# A minibinder interface with oxidized purine nucleoside triphosphate hydrolase

The starting design is a 71-residue minibinder that lays its first strand alongside a strand of its target, a bacterial oxidized purine nucleoside triphosphate hydrolase. All structures and binding outcomes described here are predicted rather than measured.

Target sequence: MKISTLCFLLKEKEILLAMKKRGFGQGKWNGYGGKVENEEIKQGATREVREEIGVIIEKEKLQEAAVINFYMADNHFFECHVFLVQEWSGTPVETDEMKPQWFALDQVPFHDMWPADQMWIPIVLSGKKIKATVQFDETGTVIQKFKWEKWE

Starting design: GKELTKEELKRVKEVILKYKDTDSDQVVYVDSKGDQTIINFNTKEITKIPKKGKIKYAFEAVGNNVTVKLL

Predicted complex (target, then binder):
Amino acid sequence: MKISTLCFLLKEKEILLAMKKRGFGQGKWNGYGGKVENEEIKQGATREVREEIGVIIEKEKLQEAAVINFYMADNHFFECHVFLVQEWSGTPVETDEMKPQWFALDQVPFHDMWPADQMWIPIVLSGKKIKATVQFDETGTVIQKFKWEKWE
Amino acid sequence: GKELTKEELKRVKEVILKYKDTDSDQVVYVDSKGDQTIINFNTKEITKIPKKGKIKYAFEAVGNNVTVKLL
């Protein structure tokens, strides 16, 4: 089972996203996160944010918002744990890897994000905690299934 | 304009017919320009996301007939 984290930093009506400047996902906006290996999920989440933009988040300030399982056809690829964060220390800094930028919640740049994001991000931003499945077709060019349910 | 082109409409109808009887809530695909098209089977809406803005359409599917209307 491959596990990853994804954090979105929020203030009242804005969300802080990252432009990936190089590598896999270059040219796309996303949250902050990465692969979790040999550590607790929340520890991995805070570590990735600190590495990517220099912001320090206390684990207790991570609000679990979604767990999303990604498939290519019938093959499971990874499970992503999504957190919302409203409290942190430090000021986001641009690095060679990431350009942080604030967006109004009604101006999220979905065209320049991964296609699944517009399906689940609005649900999470509406205040729901969810479990979801994203299934790509065999070509990886069509999301043939998106399903979600409220996470109790 | 905001109307789907003939080619776009053909693809939308093909995707609707392919997935309408599955257990999927939504289907998404990306065209050669990077524009995303989302088909929501619960709301019966299509959302196209070009570089700027969003364009919404309603659809109905009855048998093999699919109709699409700009909202």

Binder Q26 and V28 form backbone hydrogen bonds with target F146 and I143, while binder D23 and D25 form salt bridges with target K145 and K147. The binder's second and third strands cover the target loop around H111 and the adjoining helix at Q118. All mutations are in the binder.

## The paired strand and the neighbouring helix

Trial 1 introduces V28D, which ranks far lower than the starting design. Valine rests against target M119 and I143, whereas the aspartate variant has no reliable pose. Burying a charge among these nonpolar side chains is probably costly.

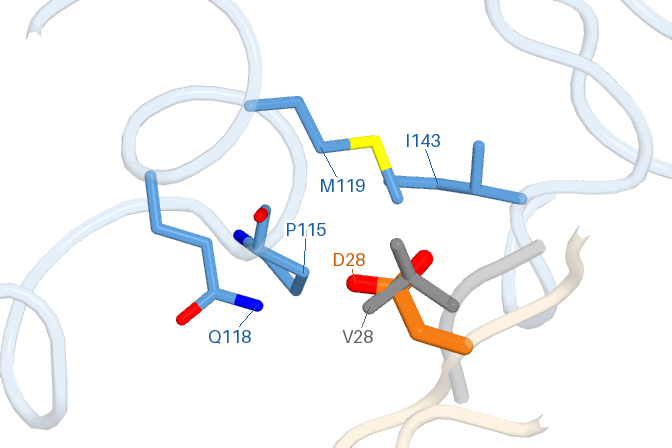
V28D near target P115, Q118, M119 and I143, with the old side chain in gray, the new one in orange and target residues in blue. These views use one predicted model apiece and draw its polar contacts as dashes; only those that persist from model to model count as bonds in the text.

In trial 2, I38V ranks about level with the start and is not kept. The shorter side chain only grazes target Q118, against which isoleucine packs, and binder Q36 loses its hydrogen bond to Q118. Neither contact appears decisive.

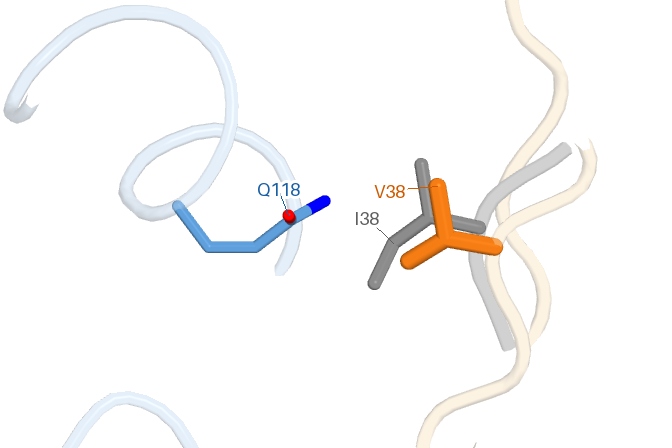
I38V beside target Q118.

Trial 3, R11L/S24Q, underperforms in silico. Binder R11 hardly reaches target V142, but S24 hydrogen-bonds to the backbone of target Q144 and lies against K145. The variant cannot be placed with confidence. Glutamine may be too long to replace serine, although the mutations' effects cannot be separated.

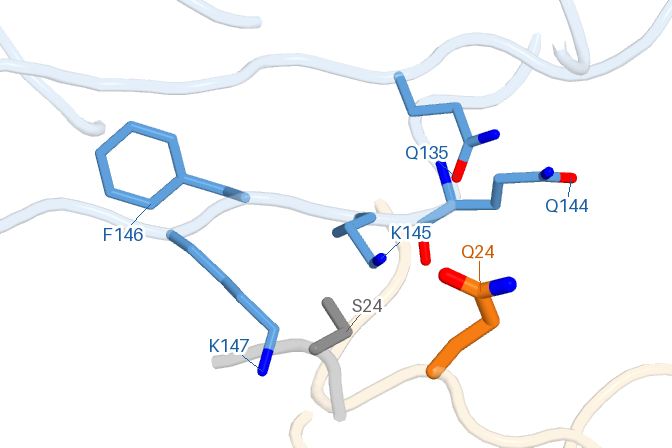
S24Q with target Q135, Q144, K145, F146 and K147.

With Y29T, trial 4 ranks lower than the start. The tyrosine only brushes target T141 and V142, so its contacts do not explain why threonine leaves the pose uncertain.

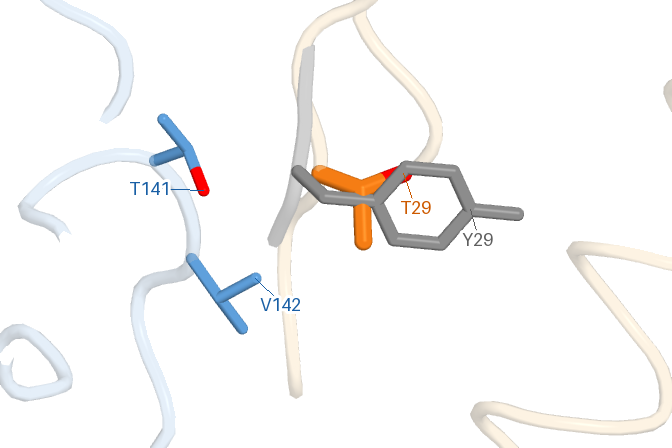
Y29T near target T141 and V142.

D35S, in trial 5, underperforms in silico. The aspartate on the second strand hydrogen-bonds to target H111, and no dependable pose emerges with serine. A shorter, uncharged side chain may be a poorer partner for the histidine.

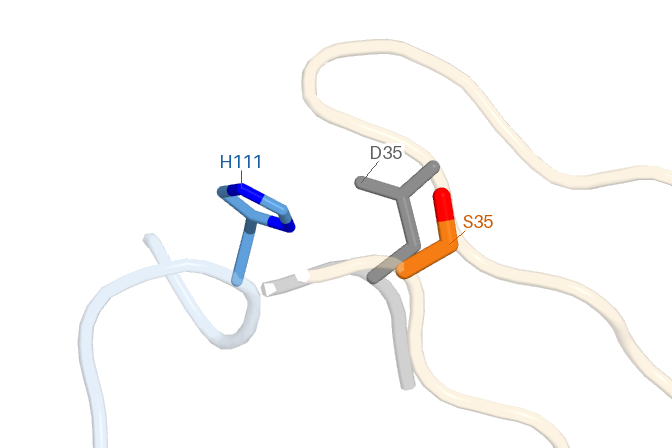
D35S beside target H111.

Trial 6 makes I38F and ranks lower, leaving the start as the running best. Isoleucine sits against target Q118, while the phenylalanine variant has no settled placement. Since valine is tolerated here, the ring is plausibly too bulky.

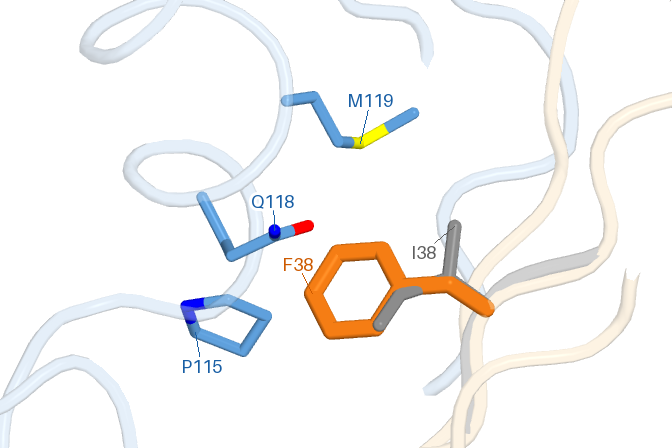
I38F with target P115, Q118 and M119.

Trial 7 combines V28G/I38V and outperforms the start in silico by a wide margin, becoming the running best. G28 gives up valine's packing on target M119 and I143 but keeps the backbone bond to I143, and V38 now meets both target Q118 and M119. Binder D25 gains packing and a hydrogen bond with target W148, while the bonds from binder S24 to target Q144 and binder Q36 to target Q118 are lost. Because I38V alone is neutral, the gain points to glycine, by itself or together with V38. Removing the side chain may let the two proteins settle closer together.

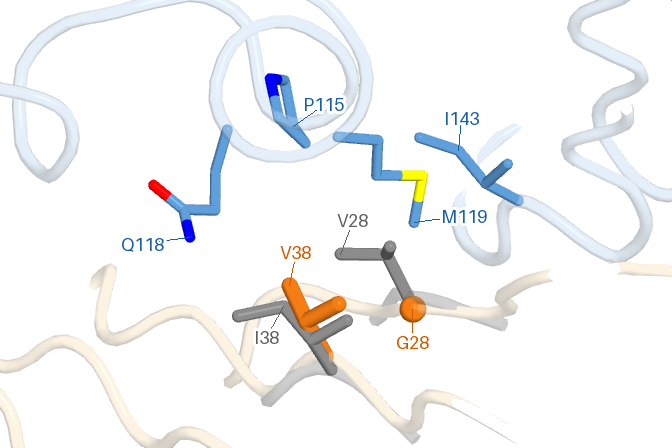
V28G/I38V among target P115, Q118, M119 and I143.

## Along the target's edge strand

In trial 8, Y19V ranks far lower than the new running best. From the binder's helix, tyrosine both packs against and hydrogen-bonds to target Q144. Valine, which yields no trustworthy pose, has no hydroxyl and probably lacks the reach.

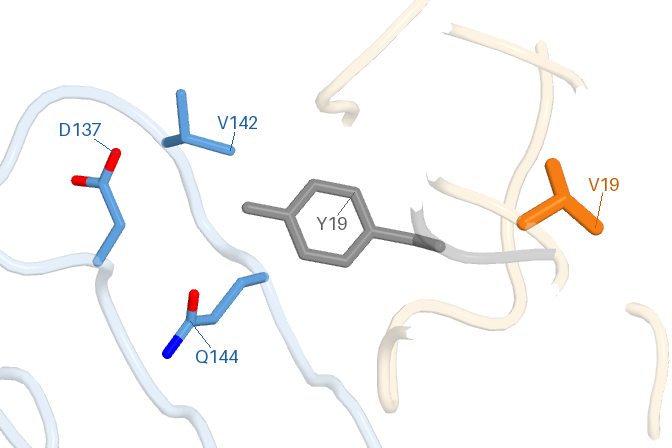
Y19V, with the variant laid onto the earlier design's pose, near target D137, V142 and Q144.

Trial 9, D25Q, leaves the ranking essentially unchanged and is not carried forward. Glutamine retains the hydrogen bonds to the backbone of target F146 and W148 and still lies against K147, but it loses the K147 salt bridge and the W148 packing. The hydrogen bonds may matter more here than the charge.

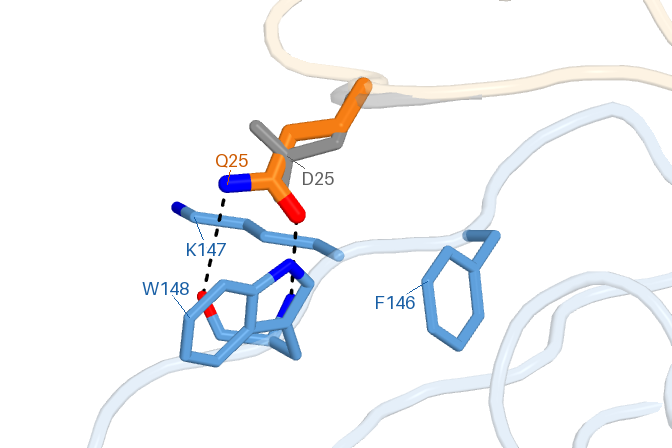
D25Q with target F146, K147 and W148.

S24L underperforms heavily in silico in trial 10. In the running best, serine touches target K145 and hydrogen-bonds to the backbone of F146. With leucine the pose is unresolved. Together with trial 3, this suggests that the loop position suits a small polar residue.

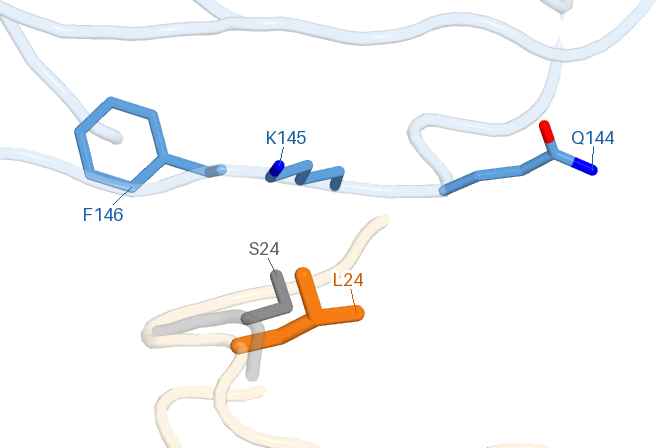
S24L near target Q144, K145 and F146.

Trial 11 introduces G28A and ranks far lower. Alanine preserves the backbone bond to target I143 and adds packing against it, yet binder V38 no longer packs against target M119, nor binder D25 against target W148. A single methyl group seems enough to prop the surfaces apart, so a contact gained locally can cost others elsewhere.

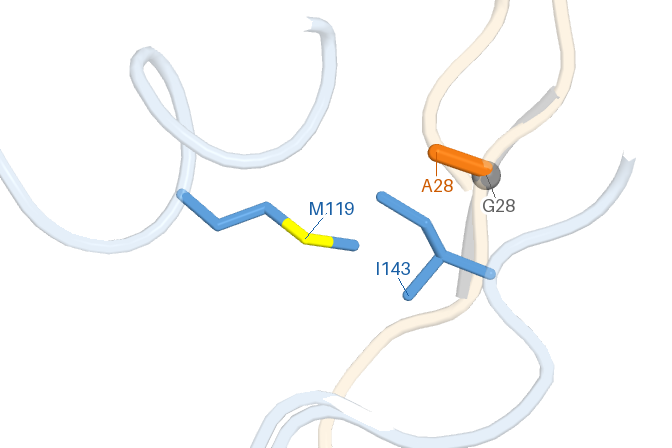
G28A beside target M119 and I143.

## The loop around target H111

G34M/K51N, in trial 12, ranks far lower than the running best. The G34 backbone hydrogen-bonds to target H111, while K51 leans on H111 and forms a salt bridge with target D112. The variant has no credible pose. Methionine may disfavor a backbone shape that glycine allows, and asparagine lacks lysine's charge and length, but neither mutation is tested alone.

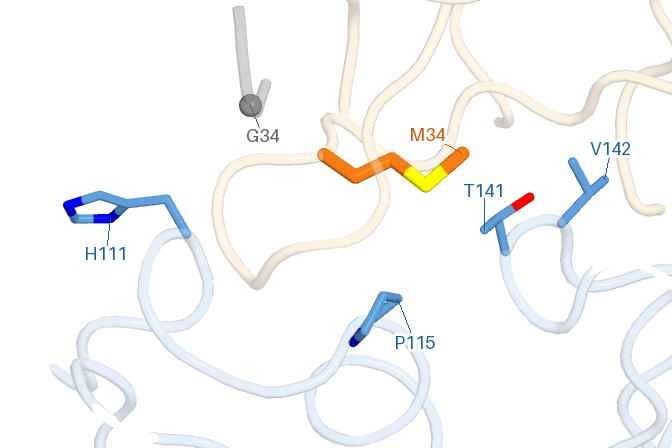
G34M with target H111, P115, T141 and V142.

In trial 13, Q36R underperforms in silico. Glutamine hydrogen-bonds to the backbone of target F110 and M113 and rests on P115. Arginine keeps the M113 bond but moves its other contacts to H111, and binder D25 loses its salt bridge with target K147. The new positive charge also lies near target K28, which may repel it.

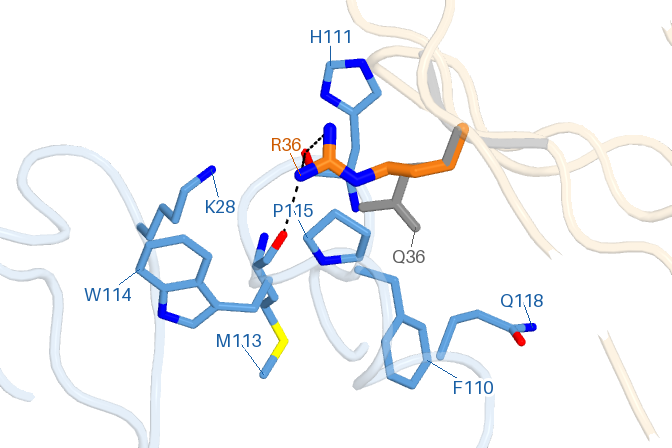
Q36R among target K28, F110, H111, M113, W114, P115 and Q118.

Trial 14 adds P50T, ranks higher and becomes the running best. Proline and threonine alike only skim target H111, so local contacts do not account for the gain. Elsewhere, binder V30 forms a new backbone bond with target T141, extending the strand pairing. Replacing proline may relax the binder's third strand and let the sheet adjust.

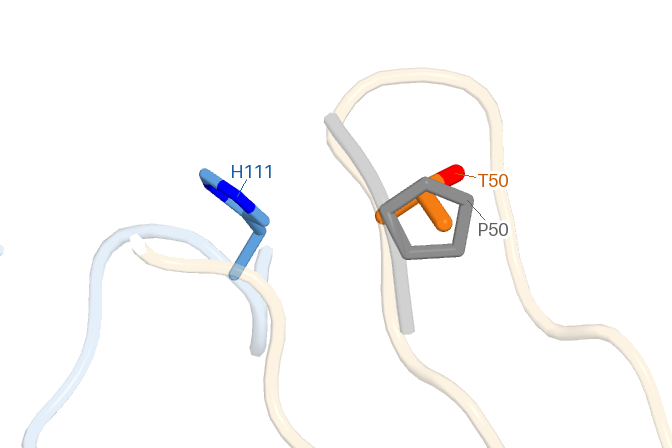
P50T beside target H111.

## Across the binder's sheet

Y29E, in trial 15, ranks far lower. Tyrosine by now packs against target V142, whereas the variant adopts a different pose in which glutamate makes only glancing contact with target F146 and K147. As threonine also ranks lower here, a large aromatic side chain may help hold the strand in place.

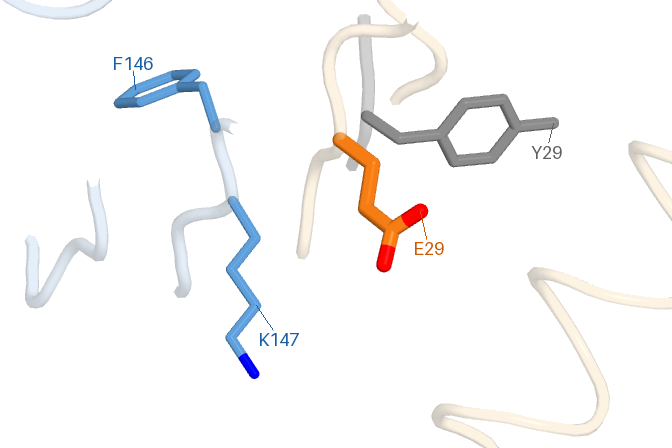
Y29E, with the old binder laid onto the new pose, near target F146 and K147.

Trial 16, D35Q/I49L, underperforms the running best in silico. Q35 has no steady contact to replace aspartate's bond to target H111, and L49 keeps target F110 and Q118 but loses H111. The hydrogen bonds from binder G34 to target H111 and binder Q36 to target F110 also disappear. A looser hold on this loop is the likely cause, though either mutation could be responsible.

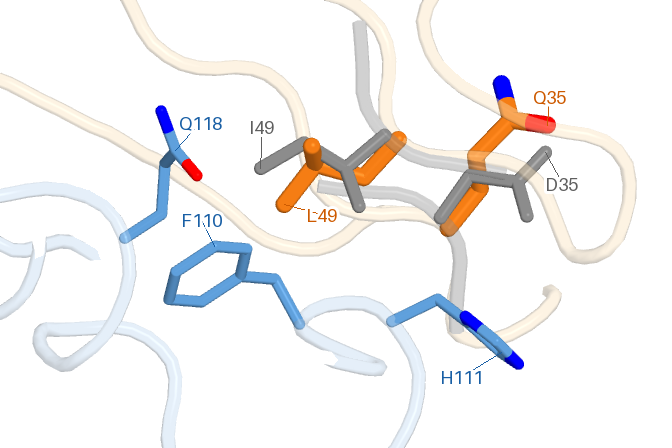
D35Q/I49L with target F110, H111 and Q118.

With Q26I/G28W, trial 17 ranks far lower. Both original residues pair with the target backbone, and Q26 also packs against target M119 and F146. No convincing pose remains. Tryptophan is unlikely to fit where even alanine is costly, but Q26I may contribute.

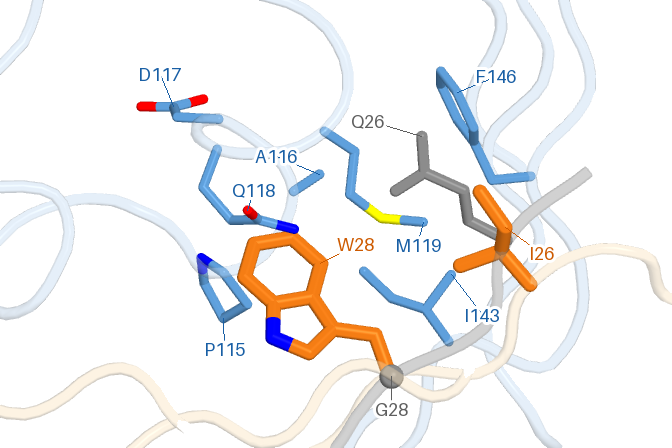
Q26I/G28W among target P115, A116, D117, Q118, M119, I143 and F146.

Trial 18 makes K33N, which ranks on a par with the running best and is not kept. Both side chains have only marginal contact with target H111, consistent with a peripheral loop position.

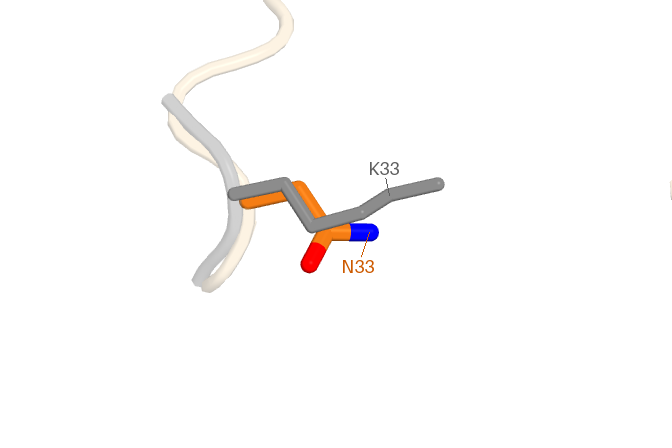
K33N, with no target residue close enough to be drawn.

## The whole interface

The best design overall comes from trial 14. It carries V28G/I38V/P50T, ranks far higher than the start and has a confidently predicted interface.

Final design: GKELTKEELKRVKEVILKYKDTDSDQVGYVDSKGDQTVINFNTKEITKITKKGKIKYAFEAVGNNVTVKLL

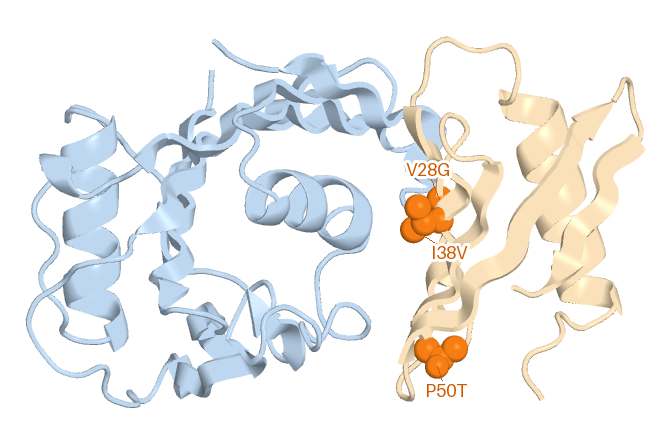
The final complex, with the target in pale blue, the binder in pale orange and side chains that differ from the start as orange spheres.

The predictions favor a binder strand that pairs closely with the target backbone from T141 to F146, through binder positions 25, 26, 28 and 30. Glycine is preferred at 28, accompanied by a compact aliphatic residue at 38 against target M119. Tyrosines at binder 19 and 29 suit target Q144 and V142, and a small hydrogen-bonding residue suits position 24. At the target's H111 loop, the predictions favor binder D35 and Q36, with less direct support for G34, I49 and K51. Threonine is preferred to proline at 50, while positions 25 and 33 tolerate a neutral polar replacement.

The predictions disfavor a side chain at binder position 28, added bulk at 24 or 38, loss of either tyrosine, and arginine at 36, where its charge approaches a target lysine.